# Side-chain substitutions in a nanobody against a Dabb family protein

The starting design is a 118-residue nanobody (VHH), modelled with its framework and CDR loops lying mainly across helices of its target, a Dabb family protein from Actinomycetes. Every structure and outcome here is computed rather than measured.

Target, possibly a single domain: MSIRHIVLFKFRSGVTWADPRVAEAARMSKSHGQHIDEIQEWWAGPDVYRRDNSYDFAVMGLFADHDALSRYQAHPHHQKGTVLWRELATWIVLDLDEERARQETS

Starting binder: QVQLQESGGGLVQAGGSLRLSCAASAALFSIYTMGWYRQAPGKERAAAAAATSGGDTFAADSVKGRFTISRDNAKNTVYLQMNSLKPEDTAVYYCAAFRYYDSNQTYWGQGTQVTVSS

Predicted starting complex, target first:
Amino acid sequence: MSIRHIVLFKFRSGVTWADPRVAEAARMSKSHGQHIDEIQEWWAGPDVYRRDNSYDFAVMGLFADHDALSRYQAHPHHQKGTVLWRELATWIVLDLDEERARQETS
Amino acid sequence: QVQLQESGGGLVQAGGSLRLSCAASAALFSIYTMGWYRQAPGKERAAAAAATSGGDTFAADSVKGRFTISRDNAKNTVYLQMNSLKPEDTAVYYCAAFRYYDSNQTYWGQGTQVTVSS
């Protein structure tokens, strides 16, 4: 079962894209797709619509199975990202069954 | 439950070195990411360096090449070697412990002051 991994980041109070620490953390997260073999597809980017309930940044990945996702989460390159983000943002996670979540007809 | 105690802070001249230590009282110390965060006067607390549970190490861009973290799982201790210190490194340095998948729970020490004079 392929897993679509989605993470939404919300900046802590007073933190903005002007902070060079945010740029460092976002660059680290974006680069995970180039350094972590378990990642089959990788996307990272800022929210651009900016509603009152918008988060600030997201990553999305595709993994072959639960064990691949677990190895990604433990990977040193991913862990460096979590070190950088912890004082800049909080985040929430959603993991989907990729095949069942795809809409074939509507 | 994780309790952390920093030591080794103090006053040092620019260009000098200090070594910080953090002793942890934790069952299964080896499962935690251990980090050093610092808070300069009037600034937010920011990452400086970390050592993963698997032993890989990282440094934030602001200290890369100057600070080196190491951990000794047998002694439940993490160290921060700080070289080529600059006045902008003046801060309270906090030891931190967390699980990489847990976004909400970070264990903190009380902090140790590092002051770098010009």

Numbering runs sequentially along each chain, without an antibody scheme. In the binder's framework, Y37 hydrogen-bonds to the backbone of target V83, while R45 and D61 form salt bridges with target E87 and R27, respectively. CDR1 reaches target Q79, and CDR2 covers target P76, Q79, K80 and V83. CDR3 stretches from target Q73 to W91, hydrogen-bonding to R86 along the way.

Each round makes substitutions in the binder and compares the variant with the parent, the best design so far.

## Round 1: F58L

Binder F58, in CDR2, rests against target K80. What happens with leucine in its place?

Prediction: F58L strongly destabilizes the complex, and the starting design remains the parent. The variant has no reliable placement. A flat ring may cover the lysine's hydrocarbon stem better than a smaller, branched side chain can.

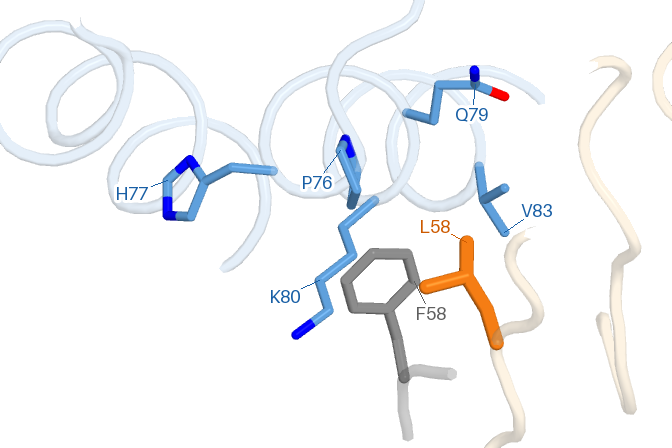
F58L near target P76, Q79, K80 and V83, with the old side chain gray, the new one orange and target residues blue. Only one of the repeated predictions is pictured each time, with dashes for its possible hydrogen bonds; a bond that most other predictions lack is treated as absent in the text.

## Round 2: S103W

Binder S103, in CDR3, lies against target W91. How does tryptophan fare here?

Prediction: The complex is greatly destabilized, so S103W is dropped. No dependable binding mode emerges. Tryptophans can stack, but this spot probably lacks room for another large ring.

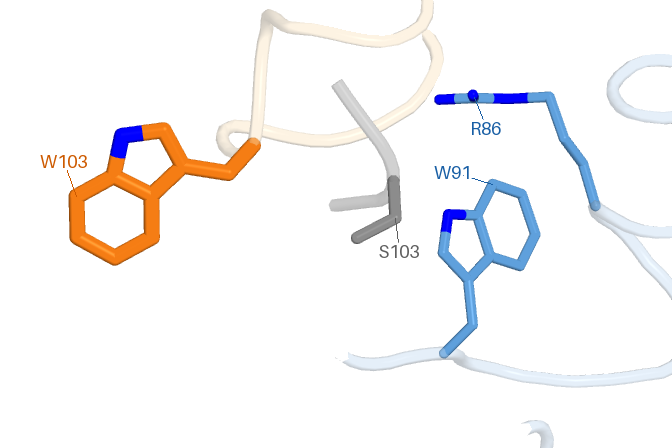
S103W superimposed on the parent's pose, with target R86 and W91.

## Round 3: F98L/N104Q

In the binder's CDR3, F98 contacts target V83 and R86, while N104 only grazes R86. What follows from shrinking the first and lengthening the second?

Prediction: The pair sharply destabilizes the complex and is discarded. The binder's position becomes uncertain. Losing a ring suited to both valine and arginine could be responsible, though neither substitution is tested alone.

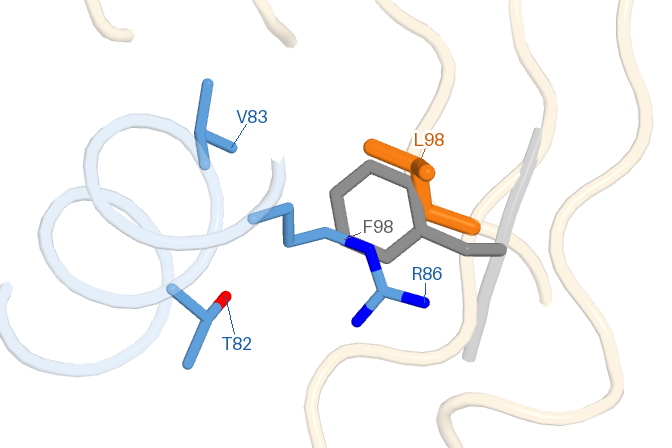
F98L superimposed on the parent's pose, with target T82, V83 and R86.

## Round 4: D56N/T106G

Binder D56, in CDR2, touches target P76, and T106, in CDR3, hydrogen-bonds to target R86. What if one loses its charge and the other its side chain?

Prediction: A large destabilization results, and the parent stands. The model cannot place this variant with confidence. Glycine removes a hydroxyl and may loosen CDR3, but D56N could also contribute.

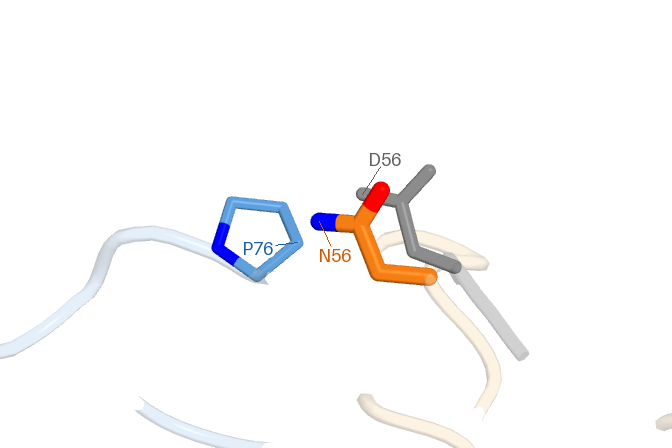
D56N superimposed on the parent's pose, with target P76.

## Round 5: A59E/Y100E

Binder A59, in CDR2, brushes target K80, while Y100, in CDR3, lies across target Q73, A74 and Q79. How does glutamate do at both positions?

Prediction: These substitutions severely destabilize the complex and are not kept. No convincing arrangement is found. Replacing a broad ring with a charge on an uncharged patch is a plausible cause, although the two effects cannot be separated.

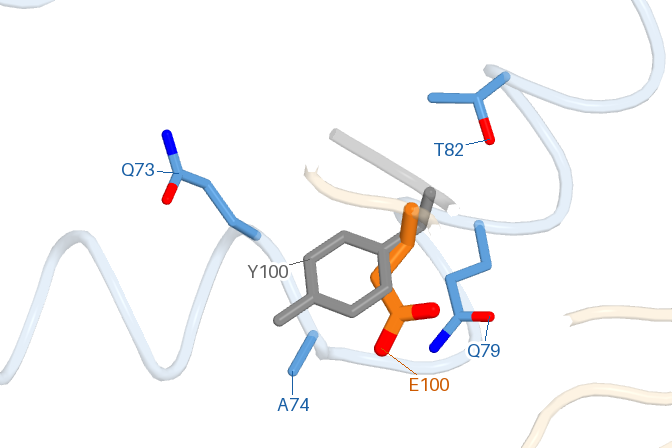
Y100E with target Q73, A74, Q79 and T82.

## Round 6: T52H/F58Q

In the binder's CDR2, T52 meets target Q79 and F58 meets target K80. What do histidine and glutamine bring?

Prediction: Together they destabilize the complex greatly, leaving the parent unchanged. Docking is again unreliable. This fits the apparent need for the F58 ring in round 1, though histidine's share is unknown.

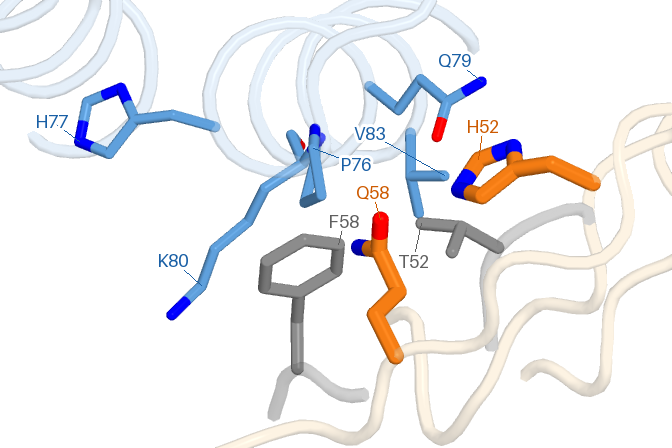
T52H/F58Q with target P76, Q79, K80 and V83.

## Round 7: I31R/Q105N

Binder I31, in CDR1, has no lasting target contact, while Q105, in CDR3, makes a backbone hydrogen bond to target R86. What comes of arginine and a shorter amide?

Prediction: I31R/Q105N stabilizes the complex and becomes the parent. Binder R31 likewise has no lasting contact, and N105 keeps the backbone bond. These contacts do not explain the gain, and neither substitution can be credited alone.

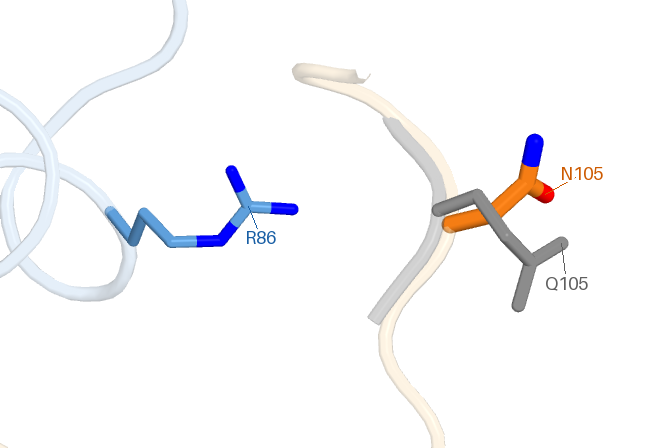
Q105N with target R86.

## Round 8: T52H/S103I

Binder T52 sits against target Q79, and binder S103 against target W91. What happens when both grow?

Prediction: The complex is destabilized, and the pair is set aside. The binder adopts a different pose, with H52 against target W17 and A18, and I103 against target R27, K30 and S31. The added bulk may fit the original site poorly.

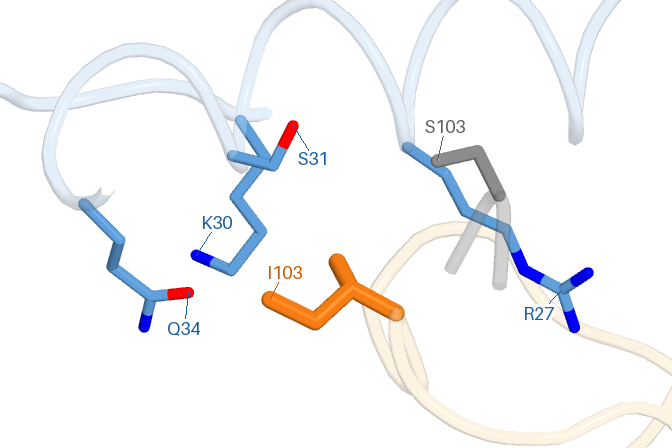
S103I with target R27, K30, S31 and Q34, the parent superimposed on the variant's pose.

## Round 9: A50N

Binder A50, in CDR2, presses its methyl group against target V83. How does asparagine compare?

Prediction: A50N heavily destabilizes the complex and is rejected. The variant finds no trustworthy pose. A larger, polar amide probably crowds the valine, whose side chain offers it no hydrogen bond.

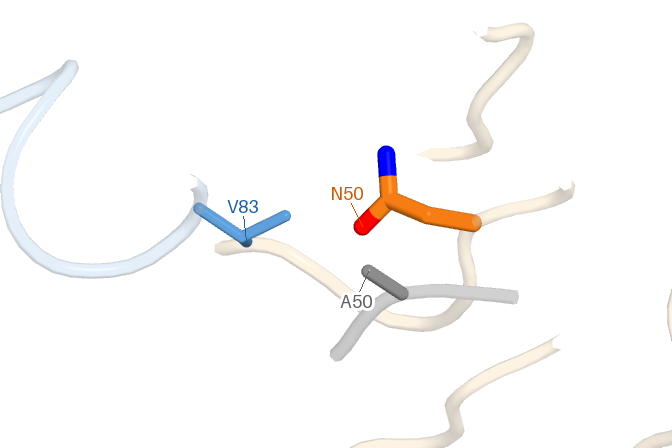
A50N with target V83.

## Round 10: Y100R

Binder Y100 covers target Q73, A74 and Q79. What does arginine do on this patch?

Prediction: Stability falls steeply, so tyrosine stays. The binding geometry is left unresolved. Taken with the glutamate variant in round 5, this suggests that the patch suits a neutral ring better than a flexible side chain of either charge.

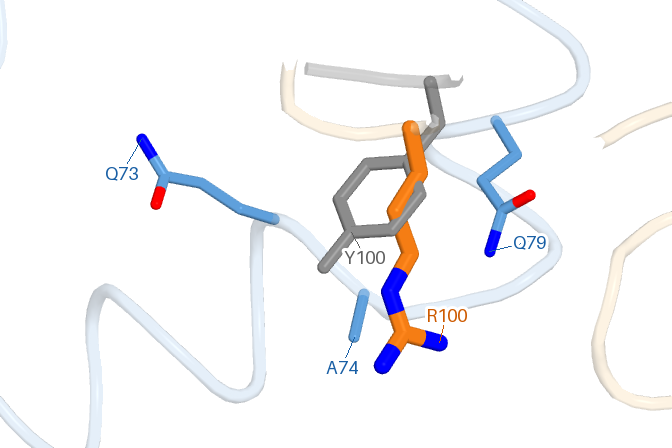
Y100R with target Q73, A74 and Q79.

## Round 11: T52E/F58L

Binder T52 touches target Q79, and in the current parent F58 spans target P76, Q79 and K80. What is the effect of pairing glutamate with leucine?

Prediction: The combination strongly destabilizes the complex and goes no further. No credible docking emerges. F58L alone behaved similarly in the starting design, so the missing ring may suffice to explain this; glutamate evidently does not compensate.

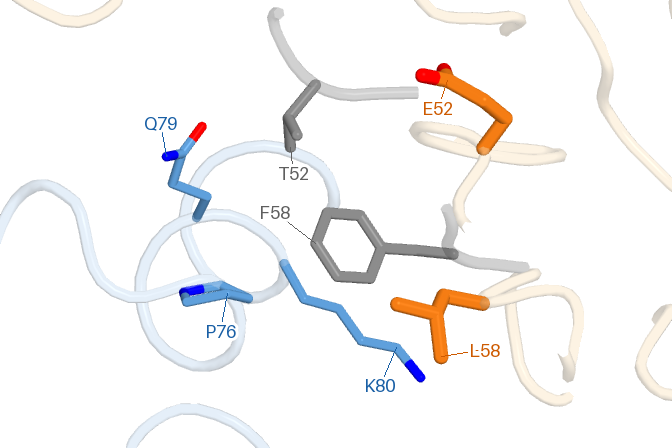
T52E/F58L superimposed on the parent's pose, with target P76, Q79 and K80.

## Round 12: S103G

Binder S103 contacts target W91. What if its side chain is removed?

Prediction: S103G greatly destabilizes the complex, and serine is retained. Binder G103 only skims target R12, R86 and W91. Binder N105 loses its backbone hydrogen bond to target R86, while binder R99 gains one. Glycine may let the loop rearrange; given the larger residues already tried, serine seems a close fit.

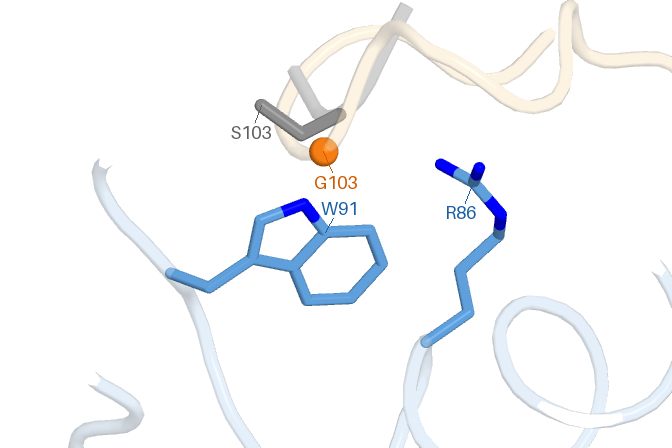
S103G with target R86 and W91.

## Round 13: T33N/D102W

Binder T33, in CDR1, now touches target Q79 and V83 only lightly, and D102, in CDR3, has a backbone hydrogen bond to target R86. How do asparagine and tryptophan fare?

Prediction: The complex is severely destabilized, and neither is adopted. The binder cannot be positioned reliably. Tryptophan might reshape the loop that presents the backbone bond, but T33N may matter too.

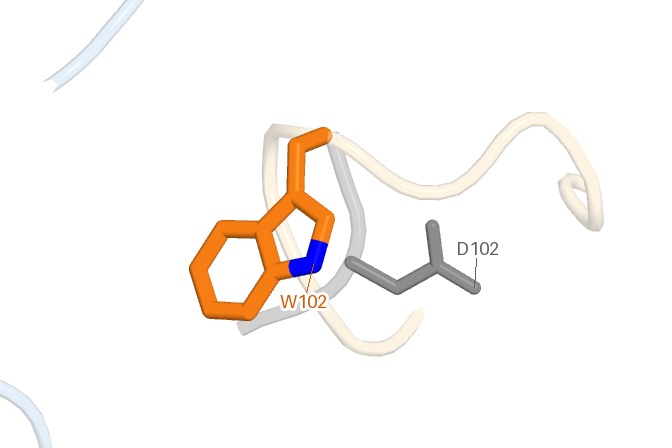
D102W superimposed on the parent's pose, with no target residue close enough to draw.

## Round 14: D56Y

Binder D56 rests on target P76. What does an aromatic ring do here?

Prediction: D56Y destabilizes the complex, so the parent is kept. Binder Y56 still lies against target P76. Aromatic rings often pair well with proline, and the contacts leave this loss unexplained.

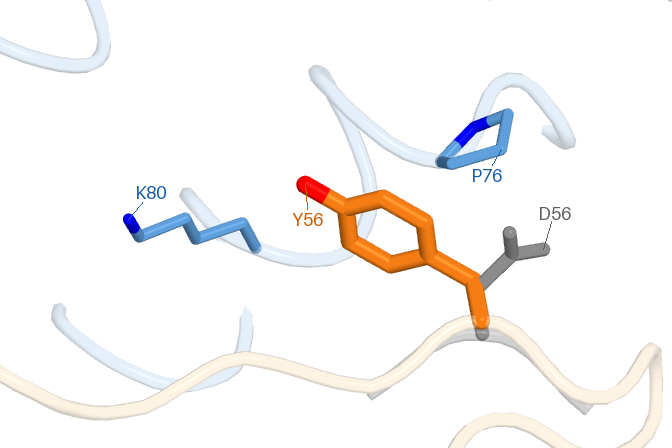
D56Y with target P76 and K80.

## Round 15: N104R

Binder N104 makes only glancing contact with target R86. What happens when it becomes arginine?

Prediction: N104R strongly stabilizes the complex and is carried forward in the new parent. Binder R104 still only grazes target R86, which has the same charge. The gain belongs to this substitution, but the contacts do not account for it. An effect on CDR3 shape or overall charge is possible.

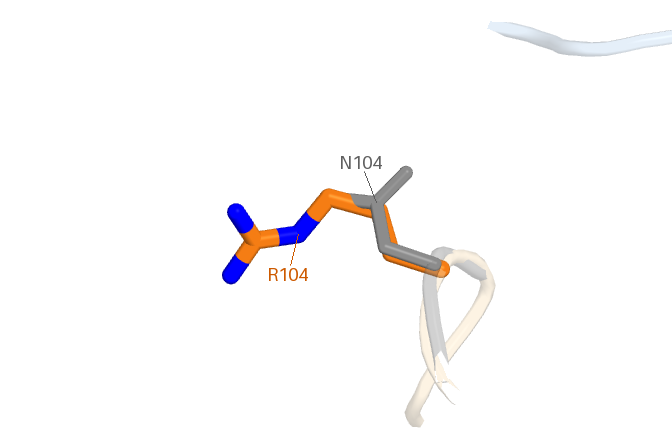
N104R, with no target residue close enough to draw.

## Round 16: A50G/A59R

Binder A50 sits on target V83, and binder A59 just reaches target K80. What follows from glycine and arginine at these positions?

Prediction: The pair destabilizes the complex and is left behind. Binder G50 hardly reaches target V83, and R59 has no persistent partner. Binder T33 gains a hydrogen bond to target Q79, and Y37 and T52 gain contacts with target R86 and P76, respectively. However, binder E44 leaves target V15 and R21, and F58 leaves target P76. The missing methyl may loosen the fit, though arginine could share responsibility.

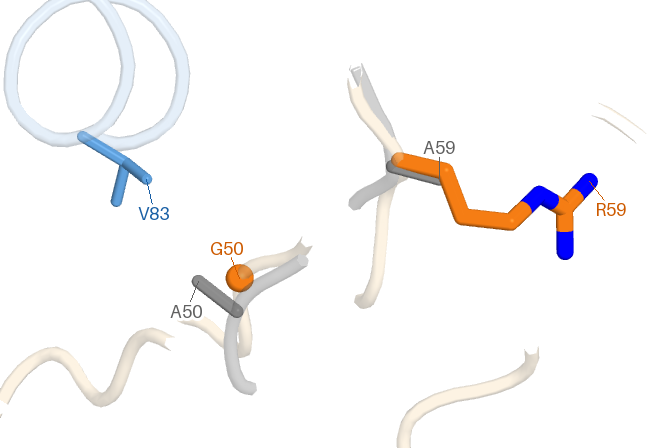
A50G/A59R with target V83.

## Round 17: F58Y/F98Y

Binder F58 covers target P76, Q79 and K80, while F98 covers target V83 and R86. What does adding a hydroxyl to each ring do?

Prediction: A large destabilization follows, and both phenylalanines stay. The pose shifts: binder Y58 moves to target V83, and Y98 keeps only target R86. Binder Y37 trades its hydrogen bond to the target's V83 backbone for one to E87, and binder E44 loses target V15 and R21. New contacts from binder A47 to target E87 and binder Y101 to target W91 do not make up the loss. One or both hydroxyls may be hard to accommodate.

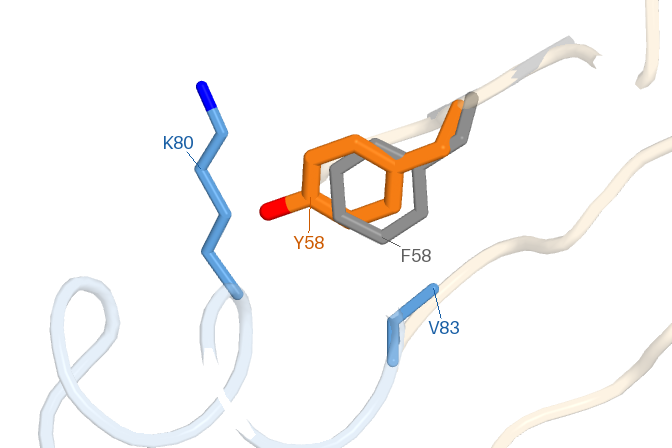
F58Y with target K80 and V83, the parent superimposed on the variant's pose.

## Round 18: D56P

Binder D56 adjoins target P76. How does proline fare at this CDR2 position?

Prediction: D56P sharply destabilizes the complex and is not retained. No well-defined pose remains. Proline may distort the loop, and it also removes the carboxylate, as did asparagine and tyrosine here.

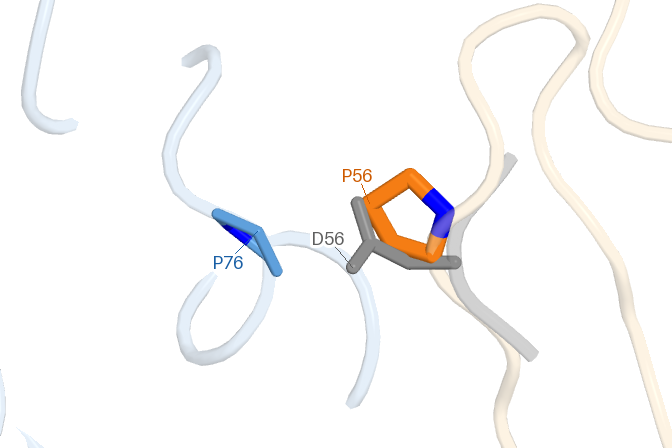
D56P superimposed on the parent's pose, with target P76.

## The final design: I31R/N104R/Q105N

The best design is the parent from round 15. It is predicted to form a far more stable complex than the starting design, and its interface is modelled with confidence.

Final binder: QVQLQESGGGLVQAGGSLRLSCAASAALFSRYTMGWYRQAPGKERAAAAAATSGGDTFAADSVKGRFTISRDNAKNTVYLQMNSLKPEDTAVYYCAAFRYYDSRNTYWGQGTQVTVSS

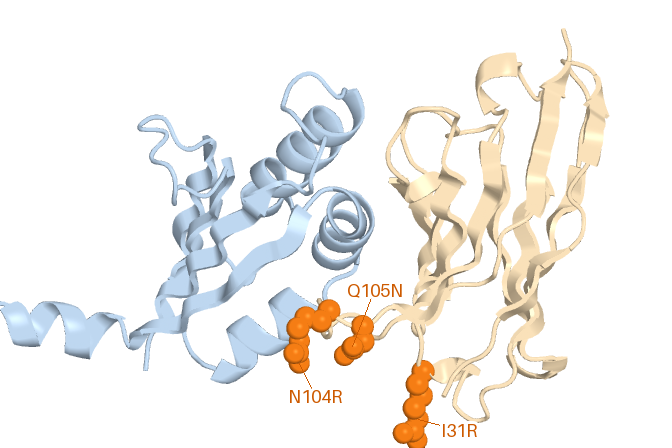
The whole final complex, with the target pale blue, the binder pale orange and side chains that differ from the start as orange spheres.

## What this target wants from a binder

The predictions favor neutral rings over the target's helical surface: binder F58 on P76, Q79 and K80, F98 on V83 and R86, and Y100 on Q73, A74 and Q79. Evidence for F98 comes only from paired substitutions. They also favor small side chains at close contacts, with binder A50 against target V83 and S103 against target W91. Binder T52 and D56 are best left in place beside target Q79 and P76.

Target R86 takes hydrogen bonds from binder D102, N105 and T106. The framework, never varied here, supplies Y37, R45 and W108 around target E87, A47 against target V83 and L84, and E44 against target V15 and R21.

The predicted gains come from positions with little side-chain contact: arginine at binder 104, and R31 together with N105. The predictions argue against replacing the contact rings, making binder 50 polar, enlarging or removing the side chain at 103, or putting proline or tyrosine at 56.